Researcher: The site on this target, small ubiquitin-related modifier 2-like, is rich in acidic side chains, with a few basic and hydrophobic ones among them. A nanobody must make up for the water it displaces from those charges.

The target sequence is: MAVNSNGKRPLEMPIDHPKIKLCIKTQDGDEVYYRVRRDRKIHSLLMAYCKEKNFEYEVMRFVYDGRRLDVKKTPDEIGMEDEDSIDAFTHGSGGGYLTMTLG

The starting nanobody is: QVQLVESGGGLVQAGGSLRLSCAVSGRTDDIYLTGWFRQAPGKEREFVATIRTIKGTTLYADSVKGRFTISRDTAKNMVFLQMNSLKIEDTALYYCAVSTNGSLERFYQQEYYAYWGQGTQVTVSS

Structure prediction before any mutation:
């Protein structure tokens, strides 16, 4: 089995695809799409989303595939793929809630 | 911390099959890859297969493609390696390992994996 000039095994190397398309879905069914860098912390996307929607970031919860997002990780580190969705909620979506709208 | 326990190794004739299991316990919410490596006597540890925890994307070393299948049971925090059409050169100590980074840039490098099991022996005889 041949290896490349850097001594790496002949495995498929990841394609350098600097941006992916992600969807943020609000609890009311609204969908907003963003193209983001795979190597930039997800926190920056969430801040941009909150600014665009006039939401207070601190009262929002973001969930990806059943897990609360670790905002200090990048899409690559989380394992996000192109066309993936993030679910956005406000606290208290059941009965003990803060606010349903901001701004 | 994370603990990994491999099982399912054994002695099998060439052309046979084995299924390895890896039970993952402890702090697992930071685990984004679970993979298998193997080490034959006198050889360096080498990558076999890995699976992304969230999306289930699988990646294989060329030497095992088409013969081995990695899969998972997320409810039980288990990962499996189904090994079919086993060859004598598949004889090795098989290790389960996990990474806290799901990027596919270095998934094949053992240094990318933070936690390791103690291994389960697979011996393929003629």
């Amino acid at each position: 089995m041949a290896v490349n000039s850097n001594g790496k095994r002949p495995l498929e190397m990841p394609i350098d695809h600097p941006k992916i398309k992600l969807c943020i879905k609000t609890q009311d069914g609204d969908e907003v799409y963003y193209r983001v860098r795979r190597d930039r912390k997800i926190h920056s996307l969430l801040m941009a989303y909150c600014k665009e929607k006039n939401f207070e970031y601190e009262v929002m919860r973001f969930v990806y595939d059943g897990r609360r997002l670790d905002v200090k990780k990048t899409p690559d580190e989380i394992g996000m793929e192109d066309e993936d969705s993030i679910d956005a909620f406000t606290h208290g979506s059941g009965g003990g809630y803060l606010t349903m709208t901001l701004g | 911390q994370v603990q990994l326990v491999e099982s399912g190794g054994g002695l099998v004739q060439a052309g046979g099959s084995l299924r390895l299991s890896c039970a993952v316990s402890g702090r697992t919410d930071d685990i984004y890859l679970t993979g298998w490596f193997r080490q034959a006597p006198g050889k360096e540890r080498e990558f076999v297969a890995t699976i992304r925890t969230i999306k289930g994307t699988t990646l294989y070393a060329d030497s095992v493609k088409g013969r081995f299948t990695i899969s998972r049971d997320t409810a039980k925090n288990m990962v499996f390696l189904q090994m079919n059409s086993l060859k004598i050169e598949d004889t090795a100590l098989y290790y389960c390992a996990v990474s806290t980074n799901g990027s596919l840039e270095r998934f094949y490098q053992q240094e990318y994996y933070a936690y390791w099991g103690q291994g389960t022996q697979v011996t393929v005889s003629s």

How do they meet?

Modeller: All structures and outcomes here are computed predictions, not measurements. Numbering runs sequentially along each chain. In the binder's CDR1, Y32 rests against target K73 and I78. CDR2 reaches target Y64, R67, E81 and D84, while CDR3 makes backbone hydrogen bonds with target D76 and E77.

Researcher: What does K55G in the binder's CDR2 do to target engagement?

Modeller: Engagement is predicted to weaken. K55 lies against target E81 and forms a salt bridge with D84. Glycine can supply neither the charge nor the reach, which may be why the variant has no reliable pose.

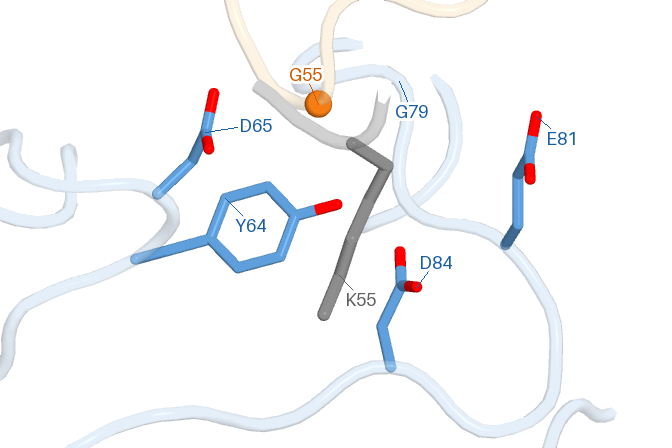
Binder swap K55G near target E81 and D84, with the old side chain gray, the new one orange and target residues blue. Each close-up shows one of several predicted models, with close polar atoms joined by dashes; only those that persist from model to model count as bonds in the text.

Researcher: Is L104T in CDR3 better, worse or equivalent?

Modeller: A worse binder, as modelled. L104 has no consistent target contact, yet the threonine variant cannot be placed confidently. The contacts do not explain this.

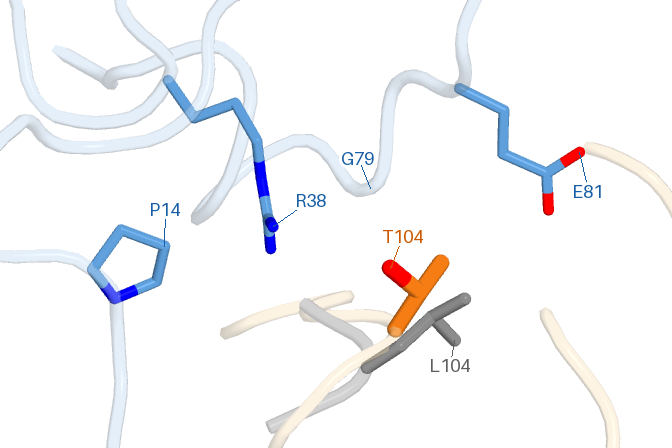
Binder swap L104T with target P14, R38, G79 and E81.

Researcher: Can R52N in CDR2 out-bind the starting design?

Modeller: No, it is predicted to fall short. R52 sits against target G79, hydrogen-bonds to its backbone and forms a salt bridge with E81. Asparagine yields no dependable pose, plausibly because it is short and neutral.

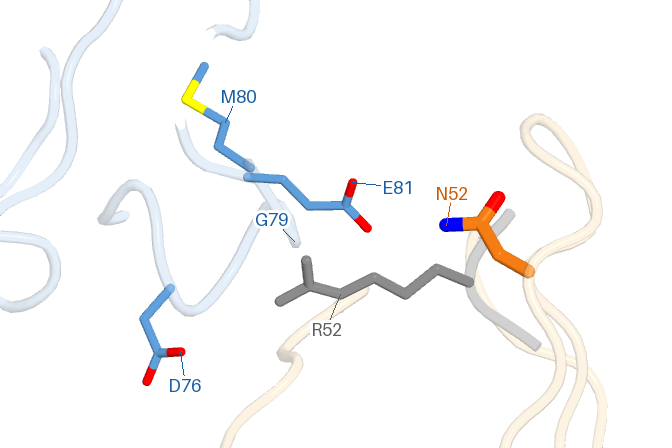
Binder swap R52N beside target G79 and E81.

Researcher: What follows from making T53V and I54L together in CDR2?

Modeller: Stronger predicted engagement, so this becomes the best design so far. Position 53 grazes target R67 before and after, and leucine, like isoleucine, meets Y64, D65 and R67. The pose shifts: binder D30 gains a salt bridge with target K73, while binder K55 loses its packing against E81. Leucine's different branching may seat the loop better, but neither swap can be credited alone.

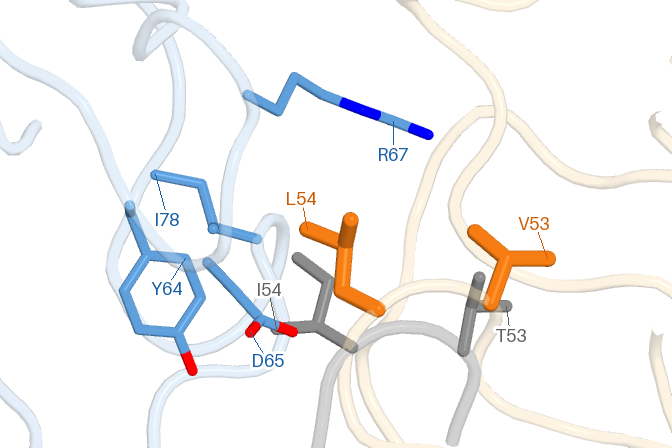
Binder swaps T53V and I54L near target Y64, D65 and R67.

Researcher: With those carried forward, how does Y108L in CDR3 rate?

Modeller: Equivalent in the prediction, so Y108 stays. Tyrosine brushes target N6 and G7, and leucine brushes V3. Such marginal contacts probably contribute little.

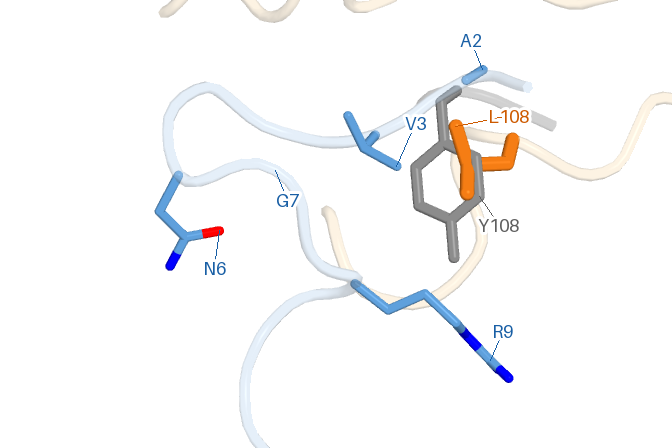
Binder swap Y108L with target V3, N6 and G7.

Researcher: Can T100Y in CDR3 beat the best design so far?

Modeller: No, it is expected to bind less well. T100 hydrogen-bonds to target K73 through its own backbone, and with tyrosine no convincing pose emerges. The bulky ring may disturb the loop's shape.

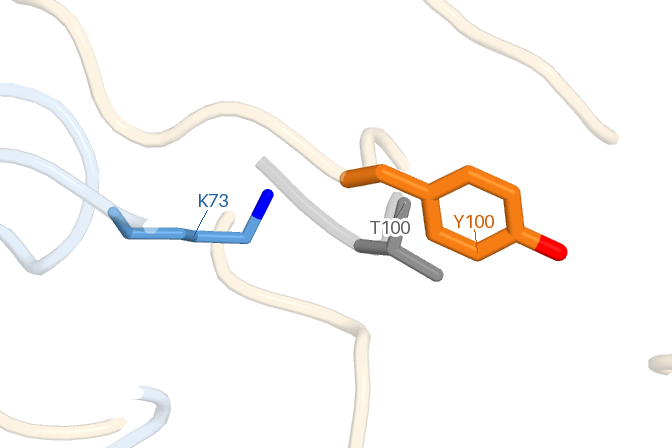
Binder swap T100Y beside target K73.

Researcher: Predict the consequence of L59F in CDR2.

Modeller: Engagement is computed to stay about the same, and L59 remains. Neither side chain holds a target contact. The pose shifts and binder Y108 settles against target P10, with no evident benefit.

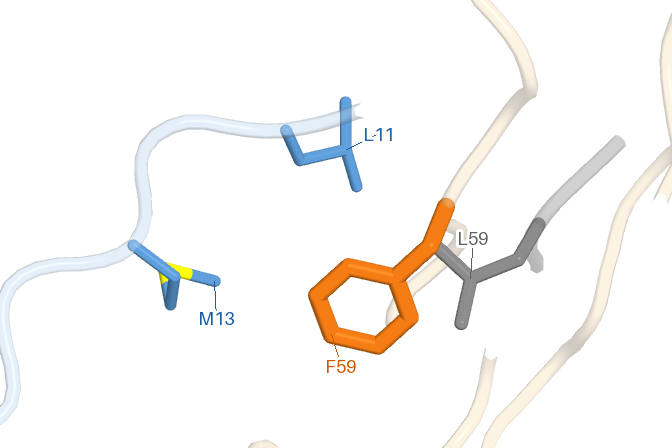
Binder swap L59F with target L11 and M13.

Researcher: Evaluate R52K in CDR2: better, worse or equivalent?

Modeller: A better predicted binder, and the swap is kept. Lysine preserves the packing and hydrogen bond at target G79 and the salt bridge with E81. The pose adjusts, bringing binder K55 back against E81. Lysine's compact charged tip may fit this acidic patch more easily than arginine's broad guanidinium group.

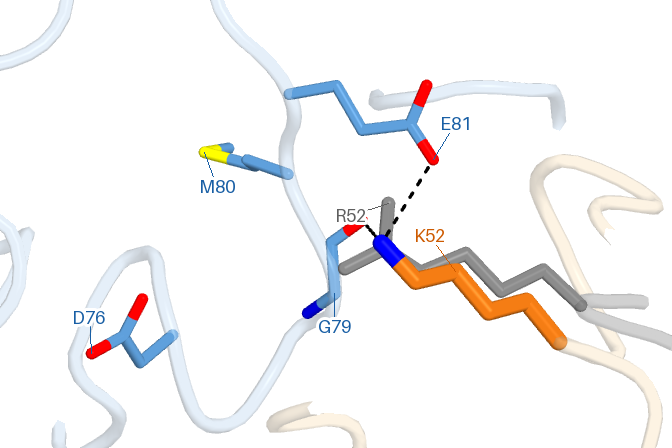
Binder swap R52K beside target G79 and E81.

Researcher: Can N101H in CDR3 out-bind that design?

Modeller: No, it is predicted to fall far short. N101 nestles against target E77, right beside the binder's backbone bonds to E77 and D76. Histidine leaves the pose uncertain, perhaps because its ring crowds that close approach.

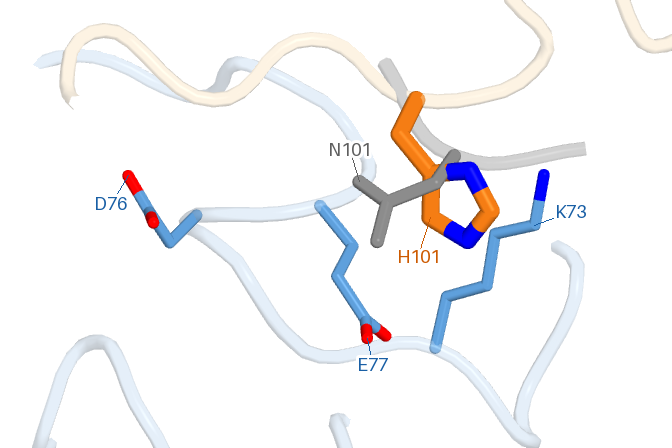
Binder swap N101H near target K73, D76 and E77.

Researcher: What should T100K in CDR3 do to engagement?

Modeller: No real change is expected, so T100 stays. Lysine keeps the backbone hydrogen bond to target K73. That bond needs no particular side chain, and a flexible one apparently fits where tyrosine's ring does not.

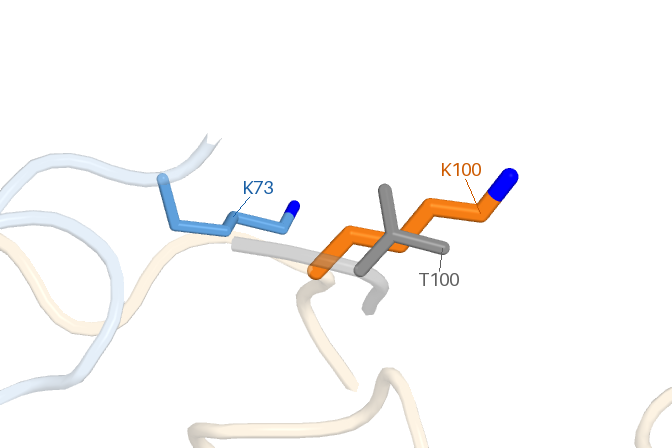
Binder swap T100K beside target K73.

Researcher: How do you rate a step pairing L54V in CDR2 with R106K in CDR3?

Modeller: A far worse binder, by prediction. L54 leans on target Y64 and R67, R106 has no lasting contact, and the variant lacks a trustworthy pose. Valine may be too short to maintain the packing, though R106K could contribute.

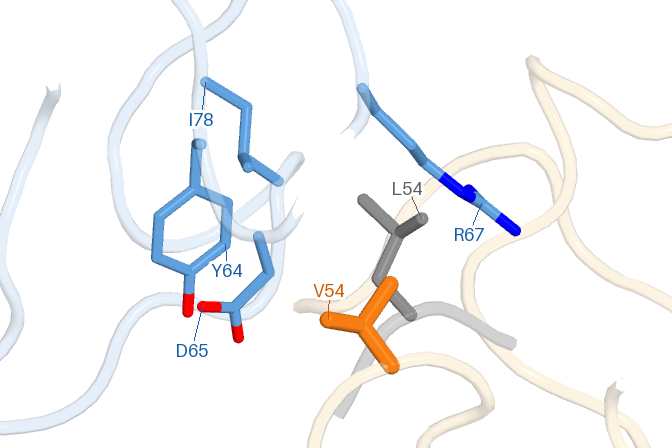
Binder swap L54V near target Y64 and R67.

Researcher: Can S103G with Y108H, both in CDR3, beat the best design so far?

Modeller: No, modelled binding is far weaker. Glycine keeps serine's backbone bond to target D76 but loses the packing there, and histidine drops tyrosine's faint contacts with target N4 and N6. In the shifted pose, binder K55 leaves E81 and gains a salt bridge with target D65. Glycine may loosen the loop, but the two swaps' effects cannot be separated.

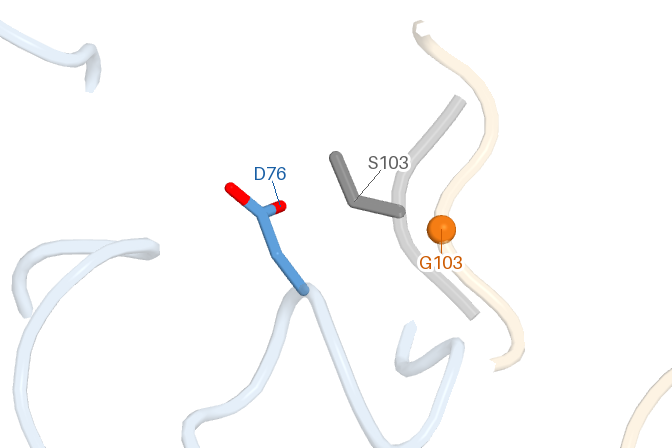
Binder swap S103G beside target D76.

Researcher: Predict the effect of K52R in CDR2 plus Q109P in CDR3.

Modeller: Much weaker engagement is expected. Arginine makes the same contacts with target G79 and E81, but binder K55 no longer rests on E81. Position 109 has no stable contact either way. Undoing the earlier gain probably costs something, and proline may also distort CDR3.

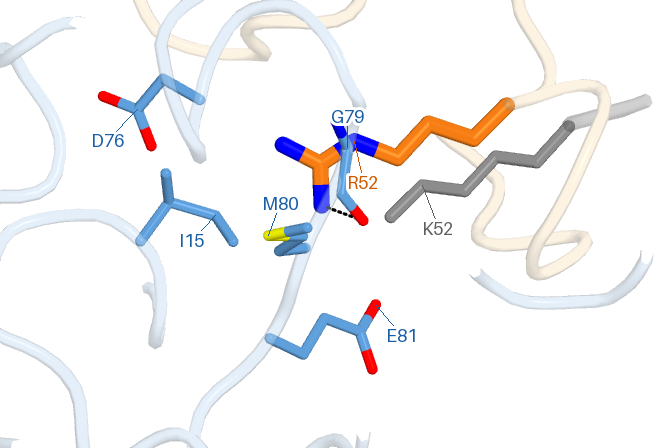
Binder swap K52R near target G79 and E81.

Researcher: Evaluate L54N in CDR2 with R106Q in CDR3.

Modeller: A far worse predicted binder, with no well-defined pose. Polar asparagine may be a poor substitute for leucine against target Y64 and R67. However, binder R106 changes again too, and it could matter despite lacking a steady contact.

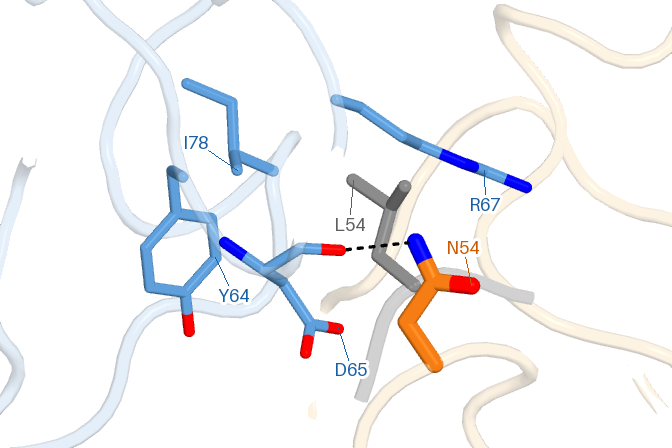
Binder swap L54N near target Y64 and R67.

Researcher: Can Y32W in CDR1 out-bind the best design so far?

Modeller: No, it is computed to fall far behind. Tyrosine lies against target K73 and I78, whereas tryptophan meets Y64 and R67 in an altered pose. Binder L54 loses Y64, and binder D30 loses its K73 salt bridge while escaping the like charge of target D70. New hydrogen bonds from binder N101 to K73 and S103 to D76 apparently do not compensate. The larger ring may not fit tyrosine's place.

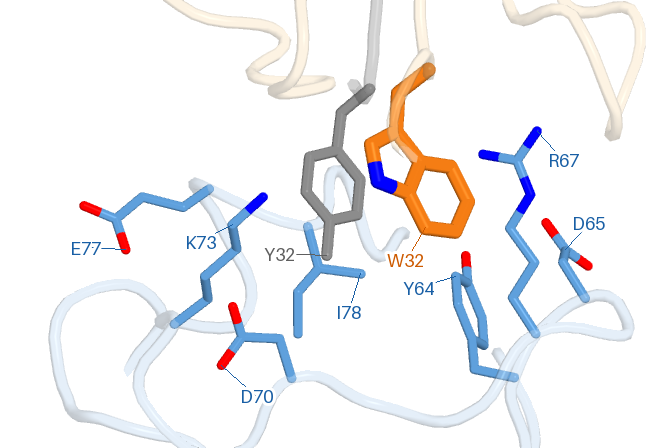
Binder swap Y32W with target Y64, R67, K73 and I78.

Researcher: What does F107V in CDR3 mean for engagement?

Modeller: It is predicted to strengthen, and the swap is kept. Neither residue touches the target consistently, and the one new contact puts binder E105 near target D16, a like charge. The contacts do not account for the gain.

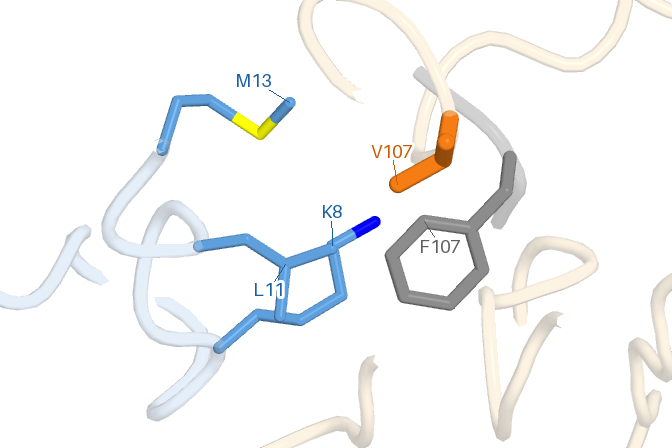
Binder swap F107V with target K8, L11 and M13.

Researcher: Which design is best overall?

Modeller: The one carrying R52K, T53V, I54L and F107V. It is predicted to be far better than the start, with a confidently modelled interface.

Its sequence is: QVQLVESGGGLVQAGGSLRLSCAVSGRTDDIYLTGWFRQAPGKEREFVATIKVLKGTTLYADSVKGRFTISRDTAKNMVFLQMNSLKIEDTALYYCAVSTNGSLERVYQQEYYAYWGQGTQVTVSS

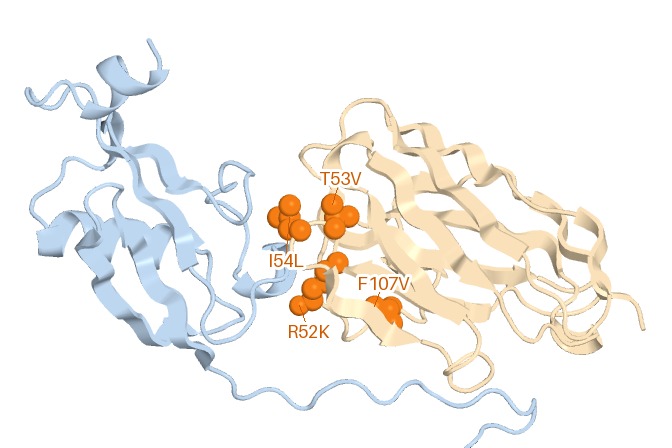
The whole final complex, with the target pale blue, the binder pale orange and side chains that differ from the start as orange spheres.

Researcher: So what does this target want from a binder?

Modeller: In CDR2, the predictions favor long, positive side chains facing the acidic patch: lysine at 52 for target G79 and E81, and at 55 for E81 and D84. Binder T57 adds a hydrogen bond to E81. They also favor leucine at 54 against target Y64 and R67, though that evidence comes only from paired swaps.

In CDR1, the favored design has tyrosine at 32 against target R67, K73 and I78, and aspartate at 30 paired with K73. In CDR3, positions 100, 102 and 103 offer backbone bonds to target K73, E77 and D76, with a compact asparagine at 101.

The predictions argue against short, neutral residues at binder 52 or 55, a larger ring at 32, and aromatic rings at 100 or 101. Binder positions 104 and 107 matter without steady contacts, with leucine and valine favored respectively, so a lack of contact does not make a swap safe.